Antibody Fv design against a DUF2384 domain-containing protein

The target is a DUF2384 domain-containing protein from Pseudomonadota.

Target sequence: MPDSEHARAKETLLSKLGQMIEDGCGVRDDSELAGWLDTWLAEPLPELNGATPAQLLLAEGGQQQVEGLLERMRGGLPG

Starting Fv: VH: QVQLVQSGAEVKKPGASVKVSCKASGYGLMFFLIHWVRQAPGQRPEWMGWILPLLSKTKYSQKFQDRVNLTRDTSASTVFMELINLRFEDTAIYYCIRHDKGFPWGQGTLVTVSS VL: EIVLTQSPLSLPVTLGQPASISCRSSQDLLDSKGNSLLNWFQQRPGQSPRRLIYKASNRQSGVPDRFSGSGSGTDFTLRISRVEAEDIGVYYCMQDLERTFTFGQGTRLEIK

Modelled complex:
Amino acid sequence: MPDSEHARAKETLLSKLGQMIEDGCGVRDDSELAGWLDTWLAEPLPELNGATPAQLLLAEGGQQQVEGLLERMRGGLPG
Amino acid sequence: QVQLVQSGAEVKKPGASVKVSCKASGYGLMFFLIHWVRQAPGQRPEWMGWILPLLSKTKYSQKFQDRVNLTRDTSASTVFMELINLRFEDTAIYYCIRHDKGFPWGQGTLVTVSS
Amino acid sequence: EIVLTQSPLSLPVTLGQPASISCRSSQDLLDSKGNSLLNWFQQRPGQSPRRLIYKASNRQSGVPDRFSGSGSGTDFTLRISRVEAEDIGVYYCMQDLERTFTFGQGTRLEIK
């Protein structure tokens, strides 16, 4: 798999994650968020039946699915 | 709308500790600053600190930094406030608050310190 | 350390009449975007506080339009155009400039 596609997907996810933190009035630190994101992408998740979000990114439409997973983890939309 | 649900009232002796939980009903806490304030009888609310559950990152008020600990469970769906070495003057209602547009407060947890 | 000073601390009013509460900050409450990060809360007897006004003048969703906020910088005012019985309680100003909170002393609104 090309590392440049993975890197672009990660950059998009990082930007979205940063926006979620700012919407929640948190302090955005992209270095901290990138570290969390790397760990989370590699983590087997029960809601994925033990697959990782990184594995989901390999599939067509996988980036949108991973973005959706982050949104669900946020617990819905802020008011 | 978002509802924050806190654990029930506690009665403690001086020198003990208390741990109060806060969970979002229907919505998660993971991506929001979760503040803790307390309000003693007849007094203004007093800010104790916040936690960002996603990163387990915290900030404490100078007054409480040696006695308060803010944590979260593994899933970051519940946050906890622990206050140690309790005194009579720690008798108060303790509230969690999610820092978003709705600015919801939990229902409050009365902690009574008495001998 | 930001100190908020409210005036008056006790405010008896006649139903249907206007009420006004002042809050003064020891420091300018402007953020980098030019917003004054001053909030107003209402605490009815036996209840958690609820936010009425944020960023000095924006009414929280669900708050009656008889409540309004004004001011900028260091001097702020909460106004109730016509006081109703349900408005009894304590009103607090609060600043959240550095994502930390300080509250004013509170103003107890009572019916004469």

Every structure and binding outcome described here is a computational prediction, not a measurement.

The first candidate carries heavy-chain p.Gly28Glu/p.Phe31Tyr/p.Leu33Val (numbered sequentially along each chain). Gly28 grazes target Arg74 and Gly75, Phe31 nestles among target Leu17, Met20, Ile21, Met73 and Arg74, and Leu33 lies against target Cys25 and Gly26, its backbone hydrogen-bonded to that of Gly24. Following these edits, the complex is predicted to be less stable. No reliable binding pose emerges. A hydroxyl may suit the largely nonpolar site of Phe31 poorly, though the edits cannot be separated.

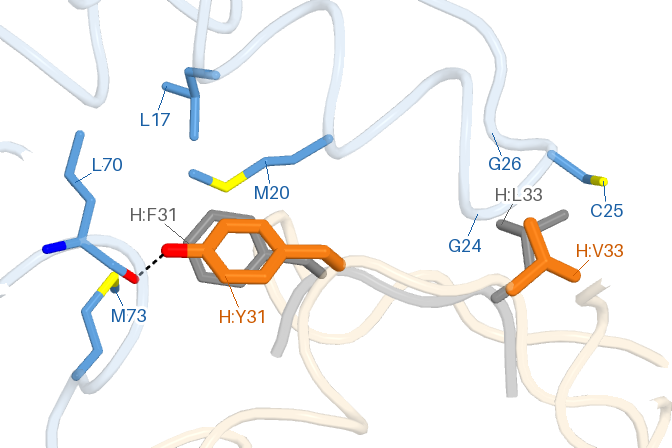
Heavy-chain p.Phe31Tyr/p.Leu33Val near target Leu17, Met20, Cys25 and Met73, with old side chains gray, new ones orange and target residues blue. Throughout, dashed lines are the polar contacts of just the one model drawn; some don't hold up in repeat predictions, and the text doesn't count them.

Next is heavy-chain p.Tyr27Arg/p.Gly28Asp/p.Leu54Arg. Tyr27 rests on target Gly75, which Gly28 also skims, and Leu54 contacts target Ile21 and Trp36. With these edits, the modelled binder appears to bind far less tightly than the parent sequence, the best design so far. Its placement is uncertain, but putting charged arginine against a hydrophobic patch is a plausible cost.

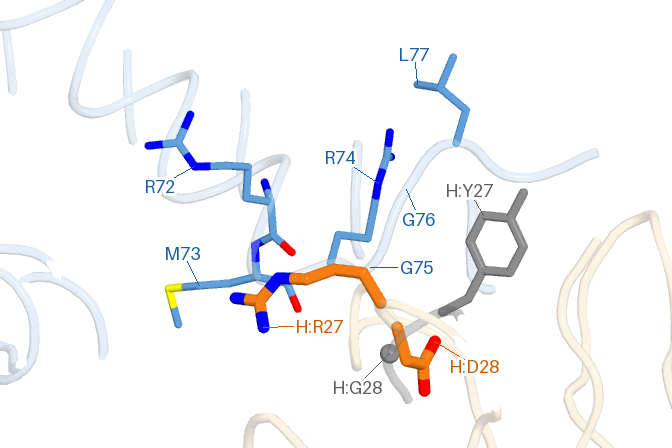
Heavy-chain p.Tyr27Arg/p.Gly28Asp, laid onto the parent's pose, near target Met73, Arg74 and Gly75.

Heavy-chain p.Leu54Met/p.Lys57Val replaces the leucine on target Ile21 and Trp36 and the lysine that forms a salt bridge with target Glu32. So, this candidate versus the parent sequence: it is predicted to bind far more weakly. Its contacts are unresolved. The lost charge pair may go uncompensated in this version of the CDR-H2 loop, which need not make either new residue unsuitable in itself.

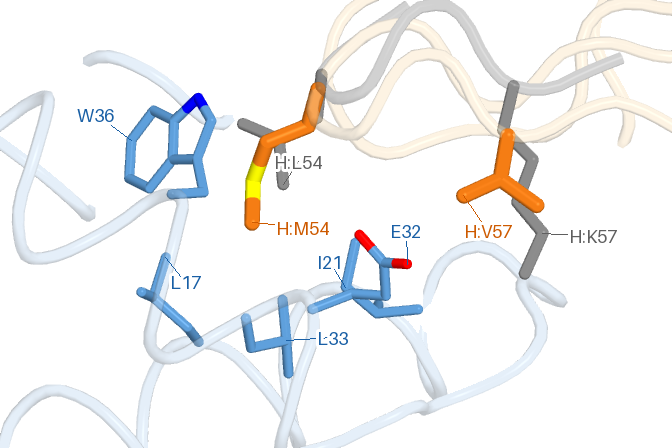
Heavy-chain p.Leu54Met/p.Lys57Val near target Ile21, Glu32 and Trp36.

Heavy-chain p.Leu33Gly/p.Leu52Pro changes the leucines that meet target Gly24 to Gly26 and target Ile21, respectively. Within the binder, this change greatly decreases predicted affinity. No dependable pose is found. Glycine can still make a backbone hydrogen bond, but it removes side-chain packing and adds flexibility, which may be the problem. The proline's share is not isolated.

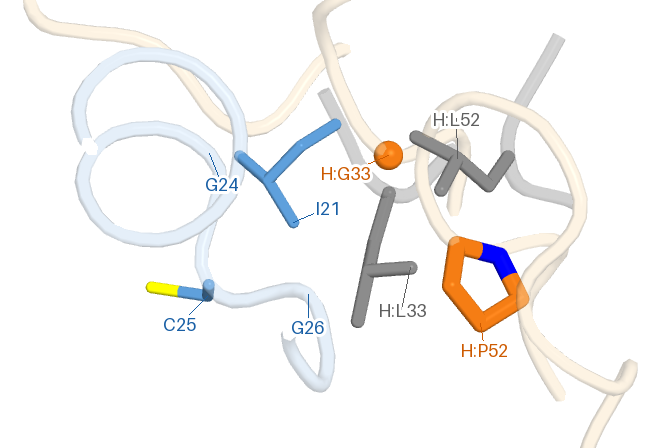
Heavy-chain p.Leu33Gly/p.Leu52Pro near target Ile21, Gly24, Cys25 and Gly26.

Heavy-chain p.Tyr27Asn/p.His99Arg alters the tyrosine on target Gly75 and the CDR-H3 histidine on target Cys25. The pair is likely a setback for predicted binding. Asn27 only brushes target Arg74, while Arg99 keeps the Cys25 contact. Lost aromatic packing could explain the decline, as could the added charge.

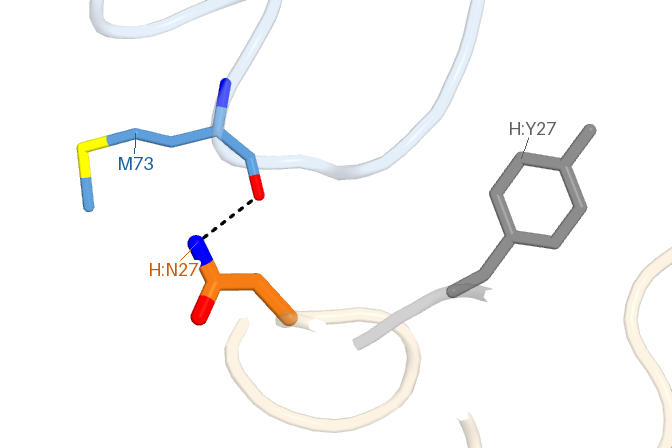
Heavy-chain p.Tyr27Asn near target Met73, with the old binder laid onto the new pose.

Heavy-chain p.Phe31Glu/p.Leu52His replaces the ring lodged between target Met20 and Met73 and the leucine on target Ile21. It is worth a look, because it severely impairs predicted binding. The Fv cannot be placed with confidence. Both edits put polar groups on hydrophobic surface, and burying a glutamate is probably especially costly.

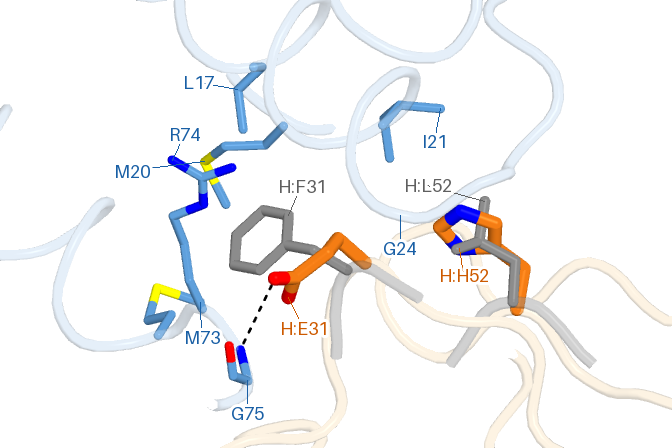
Heavy-chain p.Phe31Glu/p.Leu52His near target Leu17, Met20, Ile21 and Met73.

In heavy-chain p.Phe32Ser/p.Lys57Asn/p.His99Leu, the outgoing Phe32 touches target Gly24, Arg74 and Pro78, Lys57 pairs with target Glu32, and His99 meets target Cys25. Following these edits, the complex is predicted to be more stable, and this becomes the parent sequence. Ser32 and Asn57 merely skim target Gly24 and Glu32, and Leu99 stays on Cys25. Elsewhere, heavy-chain Gly28 gains a backbone hydrogen bond with target Arg74, and heavy-chain Asp100 settles against target Gly24. The edited residues lose contact overall, so the benefit may come from the loops seating differently.

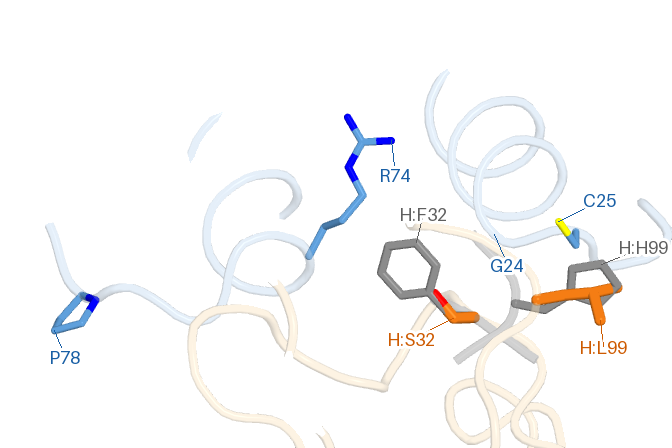
Heavy-chain p.Phe32Ser/p.His99Leu near target Gly24, Cys25, Arg74 and Pro78.

Heavy-chain p.Ser32Phe/p.Leu54Met/p.Asn57Val follows. Ser32 and Asn57 hardly reach target Gly24 and Glu32, while Leu54 sits on target Ile21 and Trp36. With these edits, the modelled binder appears to bind much less tightly. No clear pose results. Met54 and Val57 have again fared badly together, suggesting that the pair fits poorly in a loop that retains Leu52.

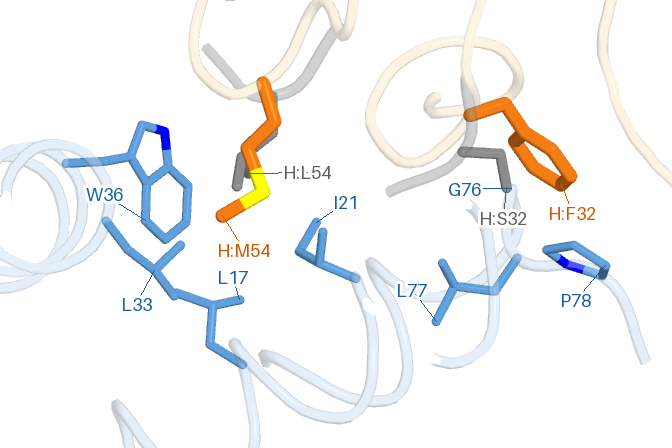
Heavy-chain p.Ser32Phe/p.Leu54Met near target Ile21, Trp36 and Pro78.

Heavy-chain p.Gly28Trp/p.Leu33His/p.Leu55Val/p.Asp100Trp spans all three CDRs. Gly28 and Leu33 form backbone hydrogen bonds with target Arg74 and Gly24, Leu55 lies on target Glu32, Leu33 and Trp36, and Asp100 touches target Gly24. So, this candidate versus the parent sequence: its computed binding is far weaker. There is no trustworthy pose to explain why. The tryptophans may crowd the interface while the leucine replacements weaken its packing.

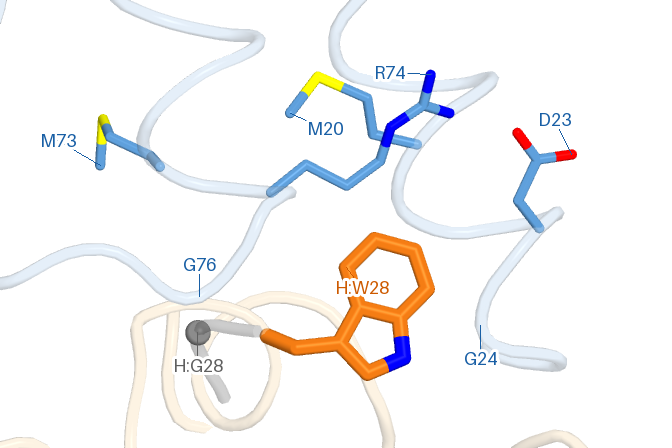
Heavy-chain p.Gly28Trp near target Asp23, Gly24, Met73 and Arg74.

Heavy-chain p.Leu52Pro/p.Asn57Val replaces the leucine on target Ile21 and the asparagine just within reach of target Glu32. Within the binder, this change increases predicted affinity, and it is carried forward. The pose shifts: Pro52 meets target Cys25, Val57 meets target Val27, and heavy-chain Leu55 picks up target Ile21 and Val27. Heavy-chain Tyr27 moves from target Gly75 to Met73, while heavy-chain Met30 leaves that methionine and Gly28 loses its backbone bond. Rigid proline and nonpolar valine may together seat CDR-H2 on the surface around Val27. The earlier decline with Pro52 may therefore reflect its partner edit, p.Leu33Gly, or the different parent.

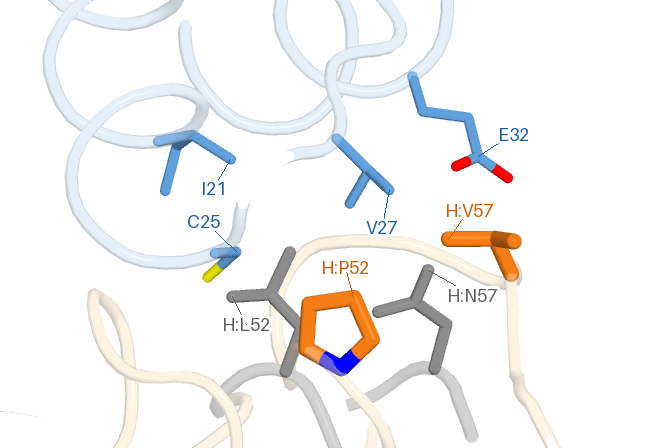
Heavy-chain p.Leu52Pro/p.Asn57Val near target Ile21, Cys25, Val27 and Glu32.

Next comes heavy-chain p.Gly28Tyr/p.Ser32Phe/p.Leu54Met/p.Leu99His. Gly28 grazes target Gly76, Ser32 skims target Gly24 and Cys25, Leu54 contacts target Ile21, Leu33 and Trp36, and Leu99 has no consistent partner. The set is likely an improvement in predicted binding, and it becomes the parent sequence. Met54 keeps the leucine's contacts and adds target Leu17, Phe32 rests on target Gly24, and heavy-chain framework Arg72 gains a salt bridge with target Glu32. Tyr28 and His99 make only glancing contact. Phe32, Met54 and Val57 fared badly together alongside Leu52, so Pro52 may provide the pose in which flexible methionine can reach further, although positions 28 and 99 differ too.

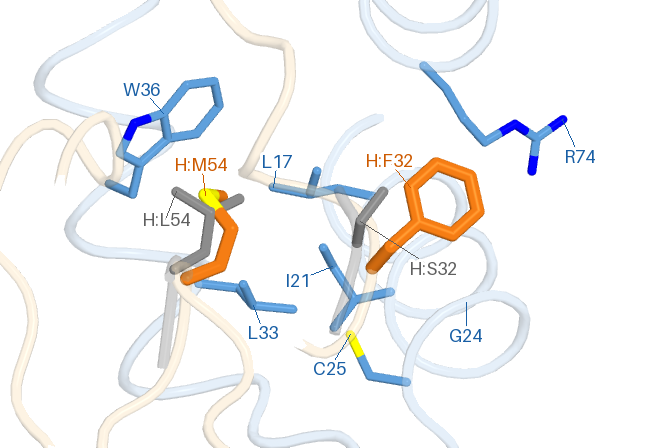
Heavy-chain p.Ser32Phe/p.Leu54Met near target Leu17, Ile21, Gly24 and Trp36.

Heavy-chain p.Tyr27Pro/p.Ser56Phe changes the tyrosine on target Met73 and a serine that hydrogen-bonds to target Glu32 through both backbone and side chain. It is worth a look, because it sharply impairs modelled binding. The new contacts are uncertain. Phenylalanine cannot replace the hydroxyl's bond to the carboxylate, and proline may distort CDR-H1, so either could be responsible.

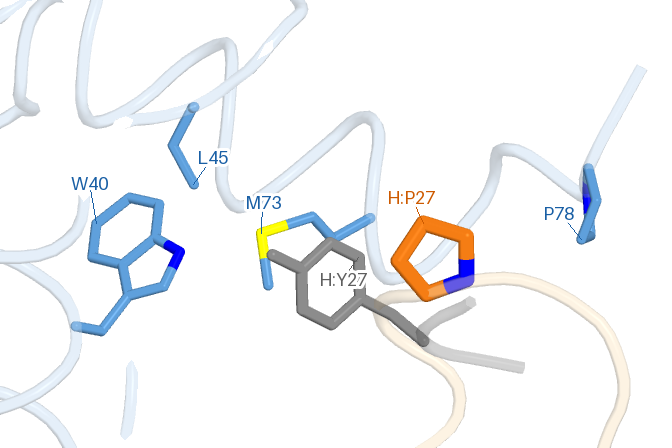
Heavy-chain p.Tyr27Pro, laid onto the parent's pose, near target Trp40, Leu45, Met73 and Pro78.

Heavy-chain p.Tyr27Arg/p.Phe31Ile/p.Phe32Tyr edits aromatic residues of CDR-H1. Tyr27 touches target Met73, Phe31 sits among target Leu17, Met20, Ile21, Met73 and Arg74, and Phe32 covers target Gly24. Following these edits, the complex is predicted to be less stable. Arg27 forms a salt bridge with target Glu47 and Tyr32 stays on Gly24, but Ile31 falls short of target Leu17 and Met73. The new charge pair apparently does not repay the lost hydrophobic packing.

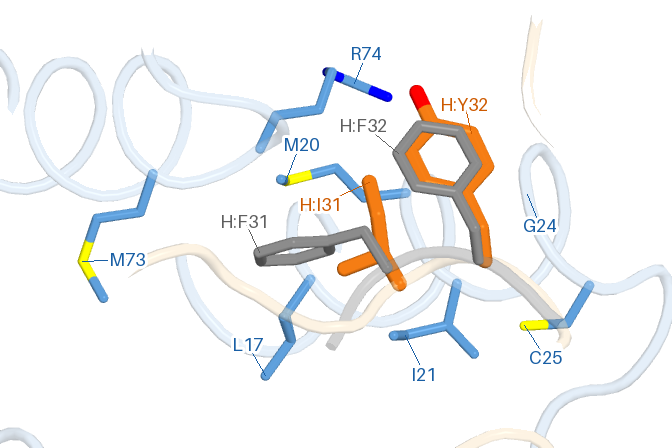
Heavy-chain p.Phe31Ile/p.Phe32Tyr near target Leu17, Met20, Gly24 and Met73.

In heavy-chain p.Phe31Ser/p.Leu33Met/p.Leu55Ile/p.Ser56Gly, the outgoing Phe31 fills that same site, Leu33 touches target Cys25, Leu55 contacts target Ile21, Val27 to Asp29 and Leu33, and Ser56 bonds to target Glu32. With these edits, the modelled binder appears to bind far less tightly. It has no well-defined pose. Losing the ring at 31 and the hydroxyl at 56 seems more disruptive than the conservative swaps, though none is tested alone.

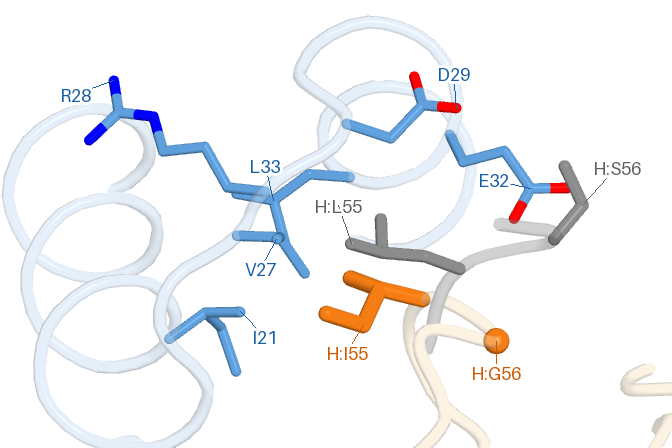
Heavy-chain p.Leu55Ile/p.Ser56Gly near target Ile21, Val27, Asp29 and Glu32.

Heavy-chain p.Phe31Trp/p.Leu33Phe/p.Met54Leu/p.Val57Thr replaces the ring between target Met20 and Met73, the leucine on target Cys25, the methionine reaching target Leu17 and the valine on target Val27. So, this candidate versus the parent sequence: it is expected to bind much more weakly. Its position is unresolved. Leu54 served in earlier parents, so suspicion falls more on oversized rings at 31 and 33, or on the polar threonine.

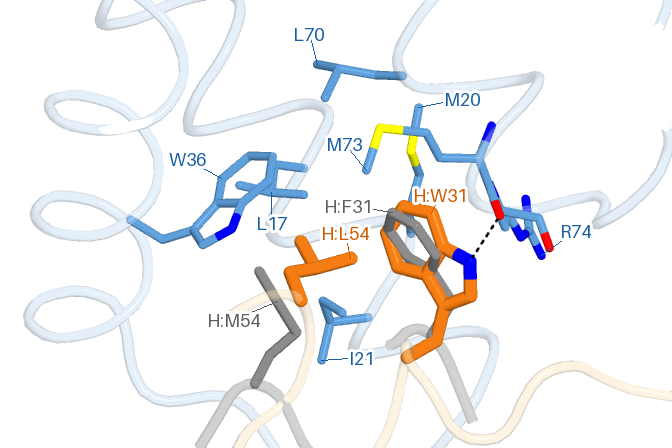
Heavy-chain p.Phe31Trp/p.Met54Leu near target Leu17, Met20, Trp36 and Met73.

Heavy-chain p.Pro52Ile/p.Leu55Lys/p.Ser56His lies within CDR-H2, where Pro52 touches target Cys25 and Val27, Leu55 sits among target Ile21, Val27 and Leu33, and Ser56 bonds to target Glu32. Within the binder, this change greatly decreases computed affinity. In a shifted pose, Ile52 retains only Val27, Lys55 forms a salt bridge with target Asp29, and His56 finds no lasting partner. Heavy-chain Phe31 trades target Met20 and Met73 for target Leu33 and a backbone bond with Val27. Heavy-chain Met30 leaves target Trp36, while Tyr28 gains target Arg74. Again, a salt bridge seems a poor exchange for well-fitted nonpolar contacts.

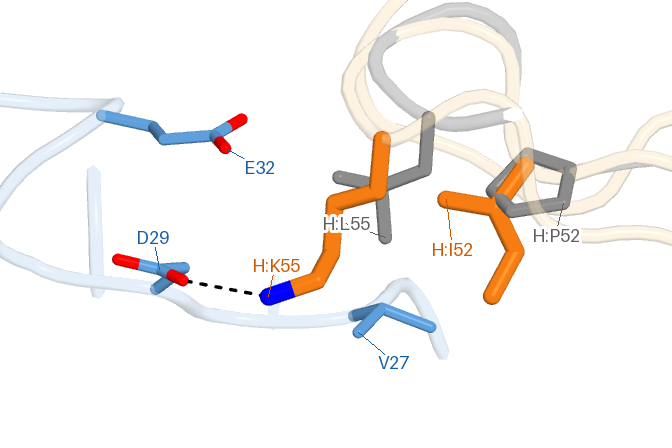
Heavy-chain p.Pro52Ile/p.Leu55Lys near target Val27, Asp29 and Glu32, with the old binder laid onto the new pose.

Heavy-chain p.Pro52Met/p.Leu55Asn/p.Ser56His alters the same contacts around target Val27 and Glu32, together with light-chain p.Arg99Thr. That arginine hydrogen-bonds to the backbone of target Asp23 and Gly24 and lies along Cys25 and Gly26. The combination is likely a major setback for predicted binding. No convincing pose remains. The edits plausibly remove hydrophobic packing and hydrogen bonds at once, and neither chain can be singled out.

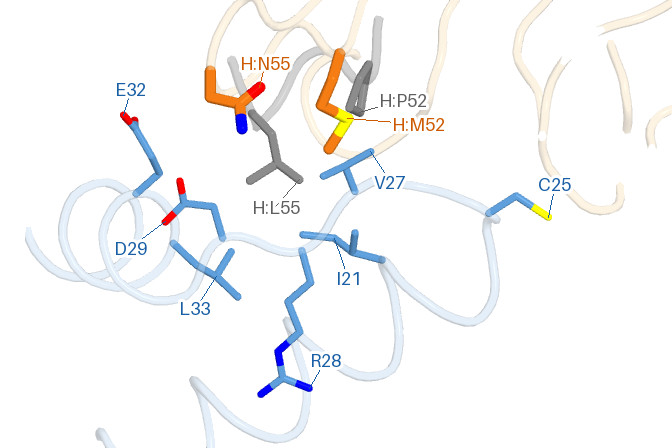
Heavy-chain p.Pro52Met/p.Leu55Asn near target Ile21, Cys25, Val27 and Glu32.

The best design overall is the parent sequence produced by heavy-chain p.Gly28Tyr/p.Ser32Phe/p.Leu54Met/p.Leu99His. Because positions 32 and 99 revert, its net difference from the start is heavy-chain p.Gly28Tyr/p.Leu52Pro/p.Leu54Met/p.Lys57Val. It is predicted to bind far better than the starting Fv, with moderate confidence in the modelled interface.

Final Fv: VH: QVQLVQSGAEVKKPGASVKVSCKASGYYLMFFLIHWVRQAPGQRPEWMGWIPPMLSVTKYSQKFQDRVNLTRDTSASTVFMELINLRFEDTAIYYCIRHDKGFPWGQGTLVTVSS VL: EIVLTQSPLSLPVTLGQPASISCRSSQDLLDSKGNSLLNWFQQRPGQSPRRLIYKASNRQSGVPDRFSGSGSGTDFTLRISRVEAEDIGVYYCMQDLERTFTFGQGTRLEIK

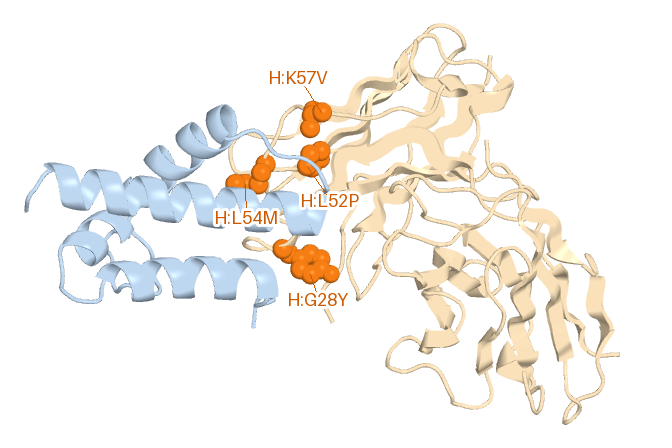
The whole final complex, with the target pale blue, the binder pale orange and side chains that differ from the start as orange spheres.

Against this target, the predictions favor closely fitted hydrophobic side chains in CDR-H1 and CDR-H2. Heavy-chain position 31 prefers phenylalanine, set among target Leu17, Met20, Ile21, Met73 and Arg74. Heavy-chain position 33 prefers leucine, against target Cys25. Every candidate replacing either fares worse, though always with other edits present. Around them, heavy-chain Tyr27 and Met30 cover target Met73, and heavy-chain Phe32 covers target Gly24.

In CDR-H2, the predictions favor heavy-chain Pro52, Met54, Leu55 and Val57 as a group, spread over target Leu17, Ile21, Cys25, Val27, Leu33 and Trp36. Polar contacts complete the site: heavy-chain Ser56 and Arg72 engage target Glu32, and light-chain Arg99 bonds to the target backbone at Asp23 and Gly24. The predictions argue against charged or polar residues at heavy-chain 31, 54 and 55, bulky rings at 56, and giving up packing to gain a salt bridge. They also favor judging loop edits together, since Met54 with Val57 appears in an improved design only alongside Pro52.